The binder covered a surface of strands and adjoining loops on a DUF4115 domain-containing protein from Verrucomicrobiota. The structures and binding outcomes described here all came from computational prediction, and none was measured in an experiment.

Target sequence: MALNRKLSPILRGRPIVKYEARPGQLSITFADGSCLVVRLAGEAPPFSGTGTVEKVLEAGDRFSLVLESGSRLELTLAEPGASVSLRDGRGQVEYLG

Starting antibody Fv: VH: QVQLVQSGAEVKKPGASVKVSCKASGYTFDDYMINWVRQAPRQGLEWMGMIILQIDDTRYAQKFKDRVTMTRDTSTSTVYMELSSLRSEDTAVYYCARIDIGGGGPRLAYWGQGTLVTVSS VL: DIVMTQTPLSLSVTPGQPASISCRSSESLRAGNSFDFLYWYLHKPGQPPQLLIYLVDDRFSGVPDRFSGSGSGTDFTLKISRVEAEDVGVYYCMQFKKLLSTFGGGTKVEIK

In silico complex, binder last:
Amino acid sequence: MALNRKLSPILRGRPIVKYEARPGQLSITFADGSCLVVRLAGEAPPFSGTGTVEKVLEAGDRFSLVLESGSRLELTLAEPGASVSLRDGRGQVEYLG
Amino acid sequence: QVQLVQSGAEVKKPGASVKVSCKASGYTFDDYMINWVRQAPRQGLEWMGMIILQIDDTRYAQKFKDRVTMTRDTSTSTVYMELSSLRSEDTAVYYCARIDIGGGGPRLAYWGQGTLVTVSS
Amino acid sequence: DIVMTQTPLSLSVTPGQPASISCRSSESLRAGNSFDFLYWYLHKPGQPPQLLIYLVDDRFSGVPDRFSGSGSGTDFTLKISRVEAEDVGVYYCMQFKKLLSTFGGGTKVEIK
Repeated sequence: MALNRKLSPILRGRPIVKYEARPGQLSITFADGSCLVVRLAGEAPPFSGTGTVEKVLEAGDRFSLVLESGSRLELTLAEPGASVSLRDGRGQVEYLG
Repeated sequence: QVQLVQSGAEVKKPGASVKVSCKASGYTFDDYMINWVRQAPRQGLEWMGMIILQIDDTRYAQKFKDRVTMTRDTSTSTVYMELSSLRSEDTAVYYCARIDIGGGGPRLAYWGQGTLVTVSS
Repeated sequence: DIVMTQTPLSLSVTPGQPASISCRSSESLRAGNSFDFLYWYLHKPGQPPQLLIYLVDDRFSGVPDRFSGSGSGTDFTLKISRVEAEDVGVYYCMQFKKLLSTFGGGTKVEIK
């Protein structure tokens, strides 16, 4: 899997405070109020991992959120390049991909 | 709508422990973060730590990290702060507070009524 | 821990006059391209702390517009354009960068 060079520096150092799973979607809220929304090919994976984001890895439809602990949240995107959004605490777009 | 109700005042001897509860009620369920802040007489506000409720992840101020434990009982929507090896300088009012993240970023807006803990020999 | 330094330690203000409180942090409160994580509270004896300003300059719901915040990085200011009797208490700045928080030492505001 390859480093997401745009999203990784944006998310690095943000602590995760909430996971929200819905059919075909996972939302992750960070301590600064920003929210990462990921459209999924299937059901959201079980809740796993705690802590601060280190980096994001991608390969095709695979998306991996890597935490500073070494834990990984592994996701399968609904549509590569069109499934991930990040908005800041005021709702403004920080990333689309 | 959000209410944080804390347990009642306590009197403890030096060397004992105290466990203060904070029950959340009357809110749309939003399992974020509960912080603990205290104020000793004639002193400023002092942040002790926090717990991220959904994932049971804690952060403690360095001053307290060896003596404080924050836990959650999900069945009762209650958070606990336990402070061990009490000293007279731990006499304070202890507050729990919830971070609200929606609508413009994080803020510590909802506070419990406070719990007086008195440590005396 | 990020050290928060408030000045002055106390203010004695004639009613209707302005007040200004300074807060300096030992490191930048900016997280990436996000916010400066700086907050202002008013604490009155017998009551919980009351949020006034969040994220440097956003007034919390119900807070009068005579309260305003400004600053960036490491230097921040709370201003009260016209101090009223209900504004008496101890004001605190607080930072909340990366889920670790510290308060300033407080500024006591009194009416003279």

Numbering is sequential along each chain rather than by an antibody scheme. Binder residues are marked VH or VL, and unmarked residues belong to the target. At the start, CDR-H1 and CDR-H2 met the target strand from Val17 to Tyr19, with CDR-H2 also reaching Thr50. CDR-H3 and the VL loops lay around Ala31 to Gly33 and the loop bearing Gly89 and Arg90. Each variant was built on the best design so far, the incumbent, and compared with it.

The first variant combined VH I55P with VL F35Y. The isoleucine, in CDR-H2, had rested on target Thr50, and the phenylalanine, in CDR-L1, on Gly89 and Arg90. The pair came out far behind in the prediction, with no reliable placement on the target. Proline may have distorted CDR-H2, but this comparison could not separate the changes.

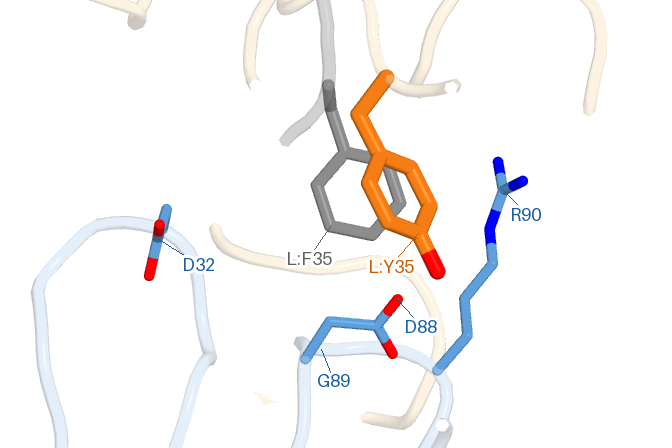
VL F35Y laid onto the incumbent's pose near Asp88, Gly89 and Arg90, with the old side chain gray, the new one orange and target residues blue. Here and below, any dashes link polar atoms that lie close in one sampled model; the text counts only contacts that most of the models share.

Two CDR-H3 changes followed, VH I101E and VH G103K. The isoleucine had packed against target Thr29 and Gly33, while the glycine only grazed Gly89. This variant was a poorer predicted binder, and its pose was uncertain. Putting a carboxylate where a nonpolar side chain had packed may have been costly, as may giving up a flexible glycine.

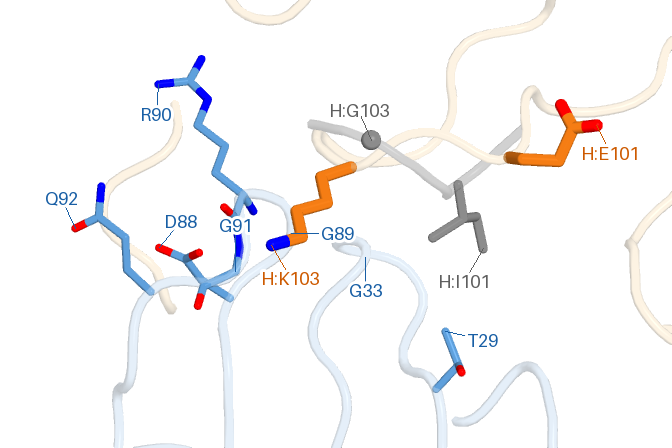
VH I101E and VH G103K laid onto the incumbent's pose near target Thr29, Gly33, Gly89 and Arg90.

VL F35Y was then made alone, adding a hydroxyl to the ring that lay on target Gly89 and Arg90. Predicted binding was essentially unchanged, and the starting design stayed. The tyrosine packed on Asp88 and Arg90, apparently an even trade. By inference, the proline was the likelier liability in the first variant.

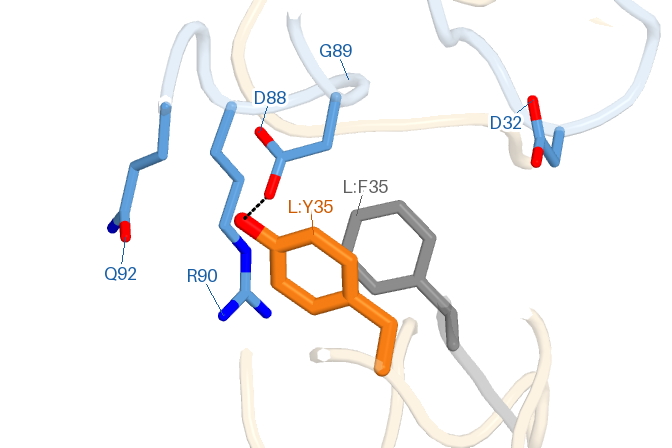
VL F35Y beside target Asp32, Asp88, Gly89 and Arg90.

VH D57G removed a CDR-H2 side chain that had leaned on target Thr50. This single change was expected to reduce affinity greatly. No dependable pose remained to explain why, though glycine would both forfeit that packing and loosen the loop.

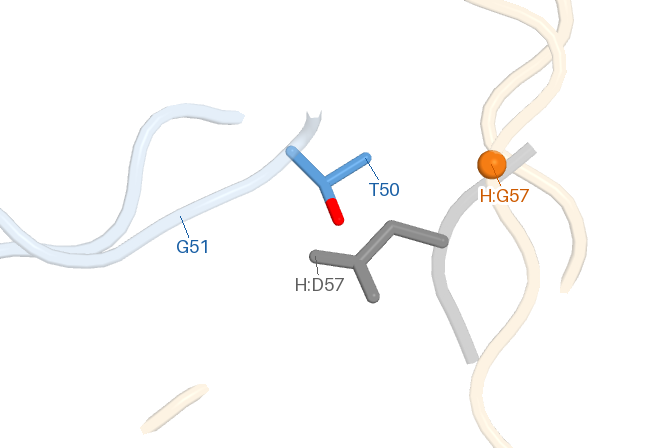
VH D57G beside target Thr50 and Gly51.

The next variant joined VH D30G, at a CDR-H1 position without consistent target contact, to VH I55Y, at the isoleucine on Thr50. It was a much poorer predicted binder and could not be placed with confidence. The tyrosine hydroxyl may have lacked a partner, or the glycine may have unsettled CDR-H1.

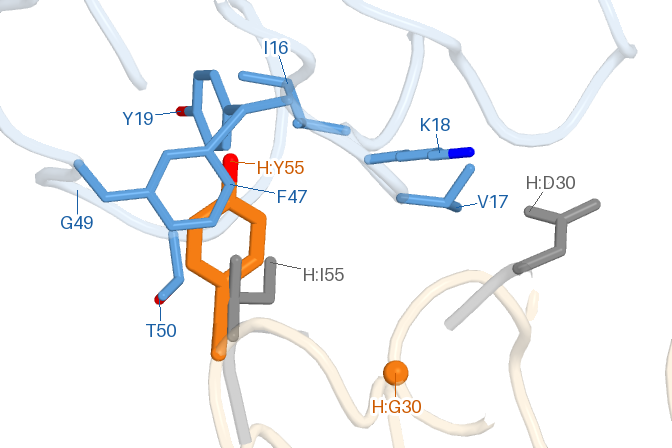
VH I55Y and VH D30G laid onto the incumbent's pose near target Ile16, Tyr19, Phe47 and Thr50.

VH Q54F was paired with VH I101H. The CDR-H2 glutamine had packed on target Lys18 and Tyr19 and hydrogen-bonded to the Tyr19 backbone, and the isoleucine had met Thr29 and Gly33. The prediction put this variant far behind, without a trustworthy pose. A phenylalanine side chain cannot make the glutamine's hydrogen bond, a plausible cost, although the more polar histidine could also have contributed.

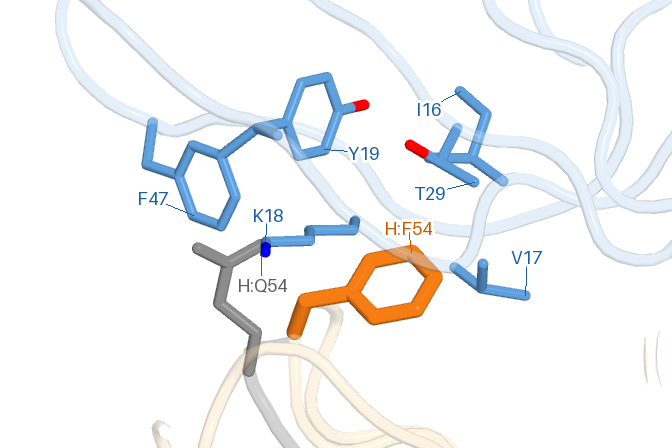
VH Q54F laid onto the incumbent's pose near target Val17, Lys18 and Tyr19.

VH I55F and VH I99W replaced two isoleucines, the first resting on target Thr50 and the second, in CDR-H3, making no regular contact. The variant came out far ahead in the prediction and became the incumbent.

VH Phe55 spread across Ile16, Tyr19, Phe47, Gly49 and Thr50. VH Trp99 covered Val17, Ala31, Asp32 and Gly33 and hydrogen-bonded to the Ala31 backbone, while VL Leu55 gained packing on Arg90. In exchange, VH Gln54 left Lys18, and VH Gly104 and VH Gly105 lost their backbone bonds to Gly89. The rings probably buried enough nonpolar surface to outweigh those losses, though neither was tested alone.

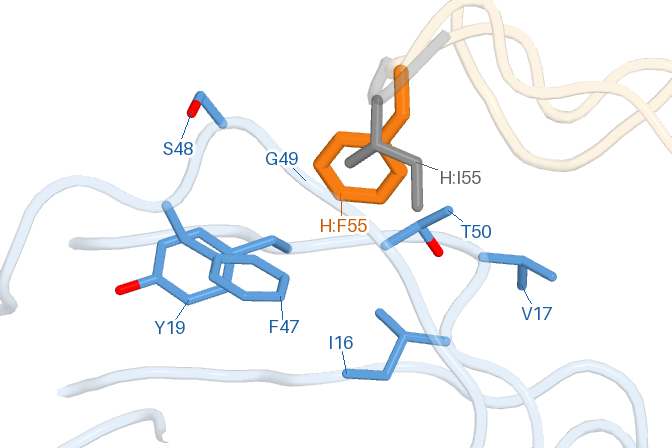
VH I55F among target Ile16, Tyr19, Phe47, Gly49 and Thr50.

On that background came VH Y32Q and VH P106G. The CDR-H1 tyrosine had lain against target Lys18 and Thr29, and the CDR-H3 proline against Asp32. Together the changes were expected to reduce affinity. VH Gln32 held no lasting contact, VH Gly106 made a backbone hydrogen bond with Asp32, and VL Phe35 shifted from Asp88, Gly89 and Arg90 to Asp32. New bonds, including one from VL Gly32 to the Arg12 backbone, apparently did not repay the lost ring packing.

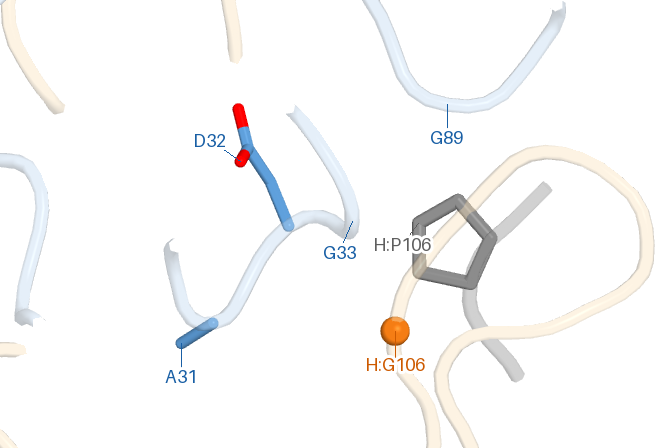
VH P106G beside target Ala31, Asp32 and Gly33.

VL G32K put a lysine at a CDR-L1 position that had no stable contact with the target. It finished level in the prediction and was not kept. The lysine merely brushed Pro9, and VH Phe55 lost its contact with Tyr19. The position seemed too peripheral for the added charge to matter.

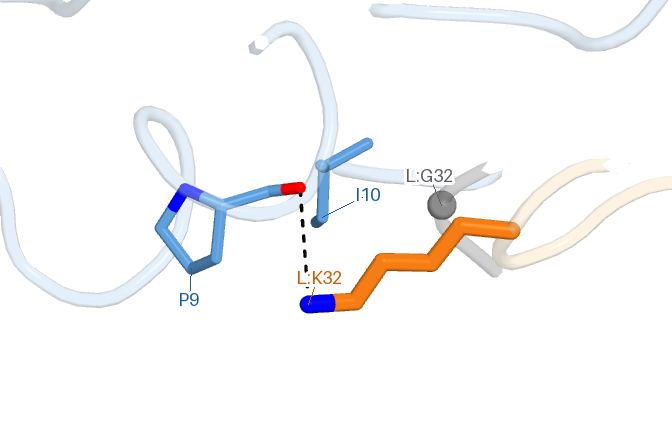
VL G32K near target Pro9 and Ile10.

VH I101T and VL S34Y altered two lightly engaged residues. The isoleucine now only skimmed target Thr29, Gly33 and Gly89, and the CDR-L1 serine just reached Asp88. A much poorer predicted binder resulted, with no well-defined pose. Such faint contacts did not explain the size of the loss.

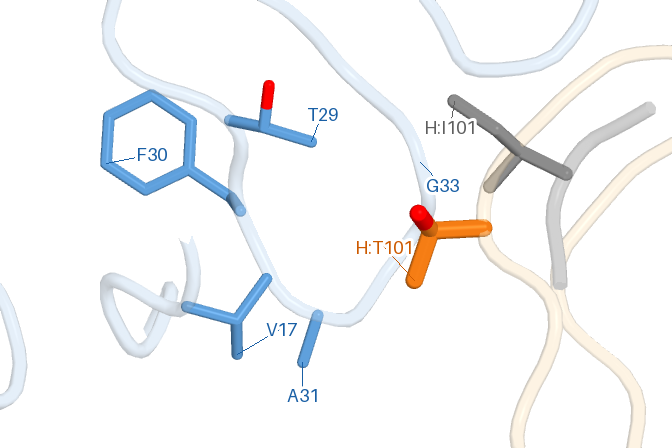
VH I101T near target Val17, Thr29, Ala31 and Gly33.

VH I52E went in with VL D58W. The CDR-H2 isoleucine had packed on target Val17, and the CDR-L2 aspartate had formed a salt bridge with Arg90. The pair was expected to reduce affinity sharply, and no credible pose emerged. Either change could have been responsible, since one set a charge against a hydrophobic residue and the other removed the arginine's charged partner.

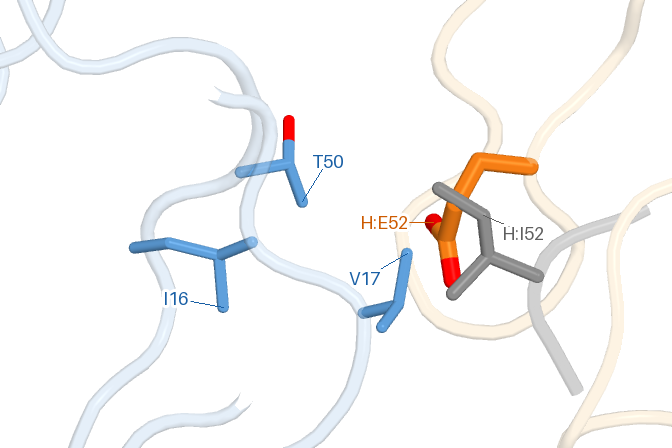
VH I52E near target Ile16, Val17 and Thr50.

VH Q54N shortened by one methylene the side chain that packed on target Tyr19 and bonded to its backbone. It came out behind in the prediction. The asparagine bonded to the Val17 backbone instead, and packing was lost between VH Tyr32 and Thr29, VH Phe55 and Tyr19, and VH Trp99 and Ala31. Because the amide was preserved, glutamine's reach appeared to matter, perhaps by helping to seat the nearby rings.

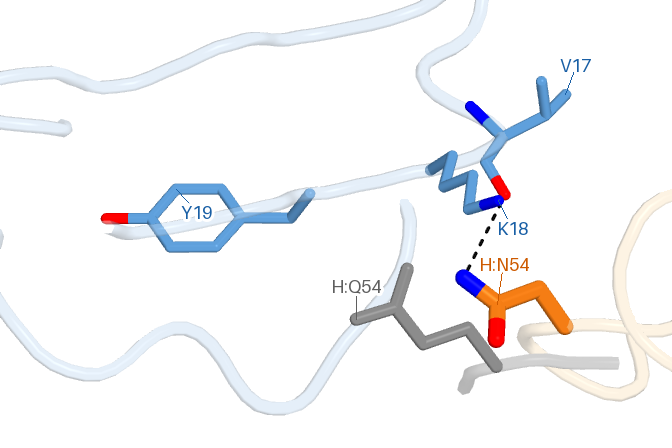
VH Q54N beside target Val17, Lys18 and Tyr19.

VH P106I was combined with VL F35Y, replacing the proline on target Asp32 and the phenylalanine on Asp88, Gly89 and Arg90. This was a far poorer predicted binder. VH Ile106 packed on Asp32 and Gly33, and VL Tyr35 hydrogen-bonded to Asp88 while packing on it and Arg90. However, VH Tyr32 lost Lys18 and Thr29, and VH Trp99 lost Ala31. Since the tyrosine had earlier been neutral, a CDR-H3 deprived of proline's rigidity was the likelier cause.

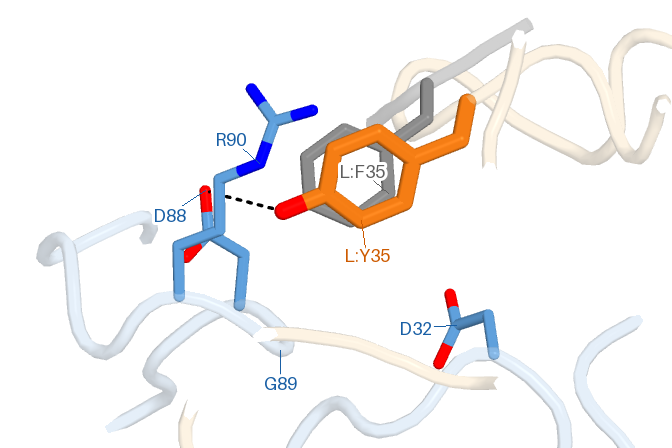
VL F35Y with target Asp32, Asp88, Gly89 and Arg90.

VH Q54L and VL F35D exchanged the glutamine bonded to target Tyr19 and the ring lying across Asp88 to Arg90. The variant fell behind in the prediction. VH Leu54 packed on Val17 and Lys18 without the hydrogen bond, and VL Asp35 formed a salt bridge with Arg90. VH Tyr32, VH Phe55 and VH Asp57 lost Thr29, Tyr19 and Thr50, respectively. The new charge pair seemed insufficient to offset the missing bond and packing.

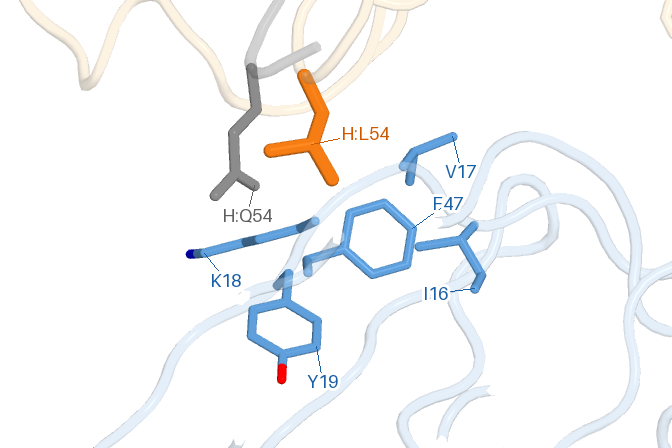
VH Q54L near target Val17, Lys18, Tyr19 and Phe47.

VH D57N and VL F35Y modified the aspartate on target Thr50 and, again, the phenylalanine on Asp88 to Arg90. The combination was expected to enhance affinity, and both changes were carried forward. VH Asn57 still met Thr50, and VL Tyr35 kept the ring's packing while adding a hydrogen bond to the Gly89 backbone. That bond may have helped, but the tyrosine's neutral result alone suggested a role for the uncharged asparagine or the altered background.

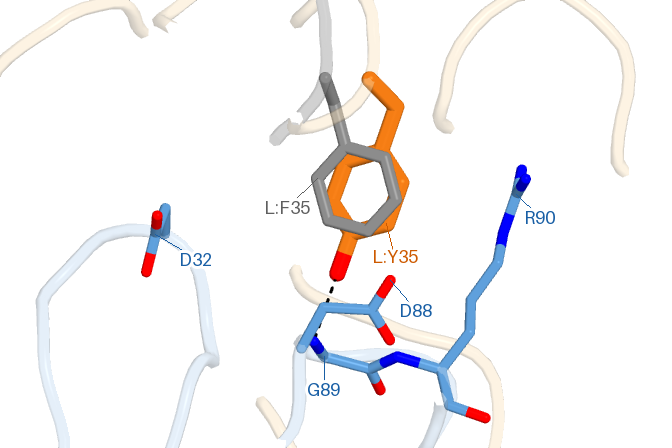
VL F35Y against target Asp32, Asp88, Gly89 and Arg90.

Next came VH Q54S, at the glutamine on target Tyr19, with VH G104Q, at a CDR-H3 glycine in glancing contact with Gly89 and Arg90. The result was a poorer predicted binder. VH Ser54 bonded to the Val17 backbone, and VH Gln104 found no steady partner. Contacts appeared at Pro15 and Ala31, but VH Asp31 lost Lys18, and VH Tyr32 lost Lys18 and Thr29. As with asparagine, a short side chain at VH 54 may have shifted the binder along the strand.

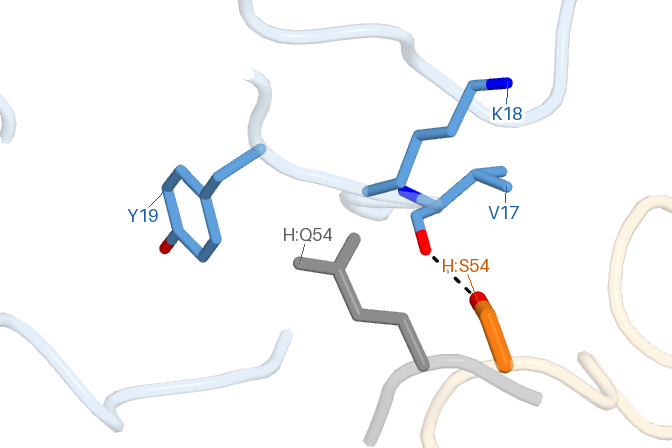
VH Q54S beside target Val17, Lys18 and Tyr19.

VH G105N accompanied VL Y35H. The CDR-H3 glycine had lightly touched target Gly89, while the tyrosine had covered Asp88 to Arg90 and bonded to the Gly89 backbone. The prediction placed the pair far behind. VH Asn105 hydrogen-bonded to Arg90 and VL Ser34 to Asp32, but VL His35 kept no firm contact, VL Leu55 left Arg90, and VH Tyr32 left Thr29. Polar contacts again seemed a poor substitute for packing on this loop.

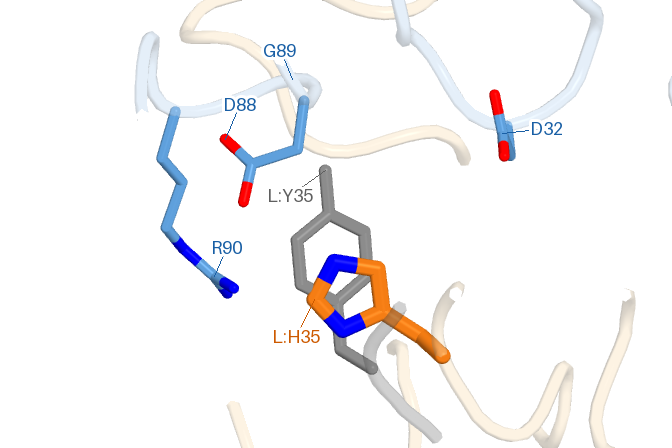
VL Y35H near target Asp32, Asp88, Gly89 and Arg90.

VL F37L trimmed a CDR-L1 side chain that had packed on target Asp32. It was a better predicted binder and became the incumbent. The leucine retained that contact, VL Ala31 joined it on Asp32, and VL Ser34 gained a hydrogen bond to Asp88. The smaller residue probably let CDR-L1 settle closer to the target.

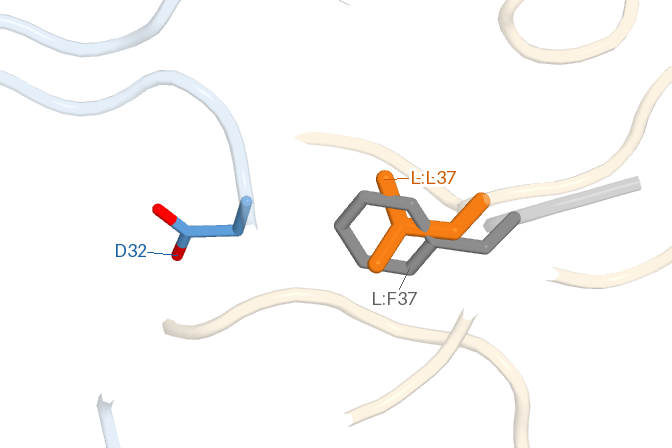
VL F37L beside target Asp32.

That variant was the best overall, carrying VH I55F, VH D57N, VH I99W, VL F35Y and VL F37L. It came out far ahead of the start in the prediction, with a confidently modelled interface.

Final sequence: VH: QVQLVQSGAEVKKPGASVKVSCKASGYTFDDYMINWVRQAPRQGLEWMGMIILQFDNTRYAQKFKDRVTMTRDTSTSTVYMELSSLRSEDTAVYYCARWDIGGGGPRLAYWGQGTLVTVSS VL: DIVMTQTPLSLSVTPGQPASISCRSSESLRAGNSYDLLYWYLHKPGQPPQLLIYLVDDRFSGVPDRFSGSGSGTDFTLKISRVEAEDVGVYYCMQFKKLLSTFGGGTKVEIK

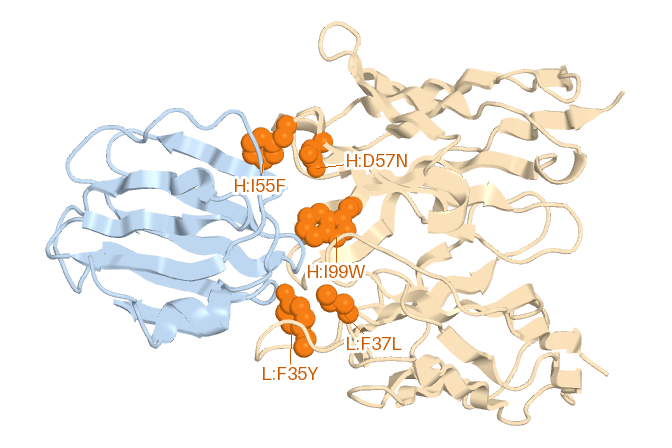
The whole final complex, with the target pale blue, the binder pale orange and the side chains that differ from the start as orange spheres.

Around target Val17, the predictions favored broad nonpolar coverage. VH Phe55 spanned Ile16, Tyr19 and the Phe47 to Thr50 loop, and VH Trp99 linked Val17 to Ala31 and Gly33, supported by VH Met33, VH Ile52 and VL Leu99. Bordering that patch, the preferred design had a glutamine at VH 54 long enough to reach the Tyr19 backbone, VH Asn57 on Thr50, and VH Asp31 and VH Tyr32 on Lys18.

At the Asp88 to Arg90 loop, the predictions favored phenylalanine or tyrosine at VL 35, with VL Ser34 bonding to Asp88 and the acidic VL Asp57 and VL Asp58 pairing with Arg90. Target Asp32 was best met by compact nonpolar residues, VL Leu37 and VH Pro106. The clearest things to avoid were shortening VH 54 and stripping the side chain from VH 57. Paired changes also argued, less directly, against charge at VH 52, proline or tyrosine at VH 55, polar residues at VH 101, and replacing VH Pro106 or VL Asp58. A new hydrogen bond or salt bridge generally did not improve predicted binding when ring packing was lost with it.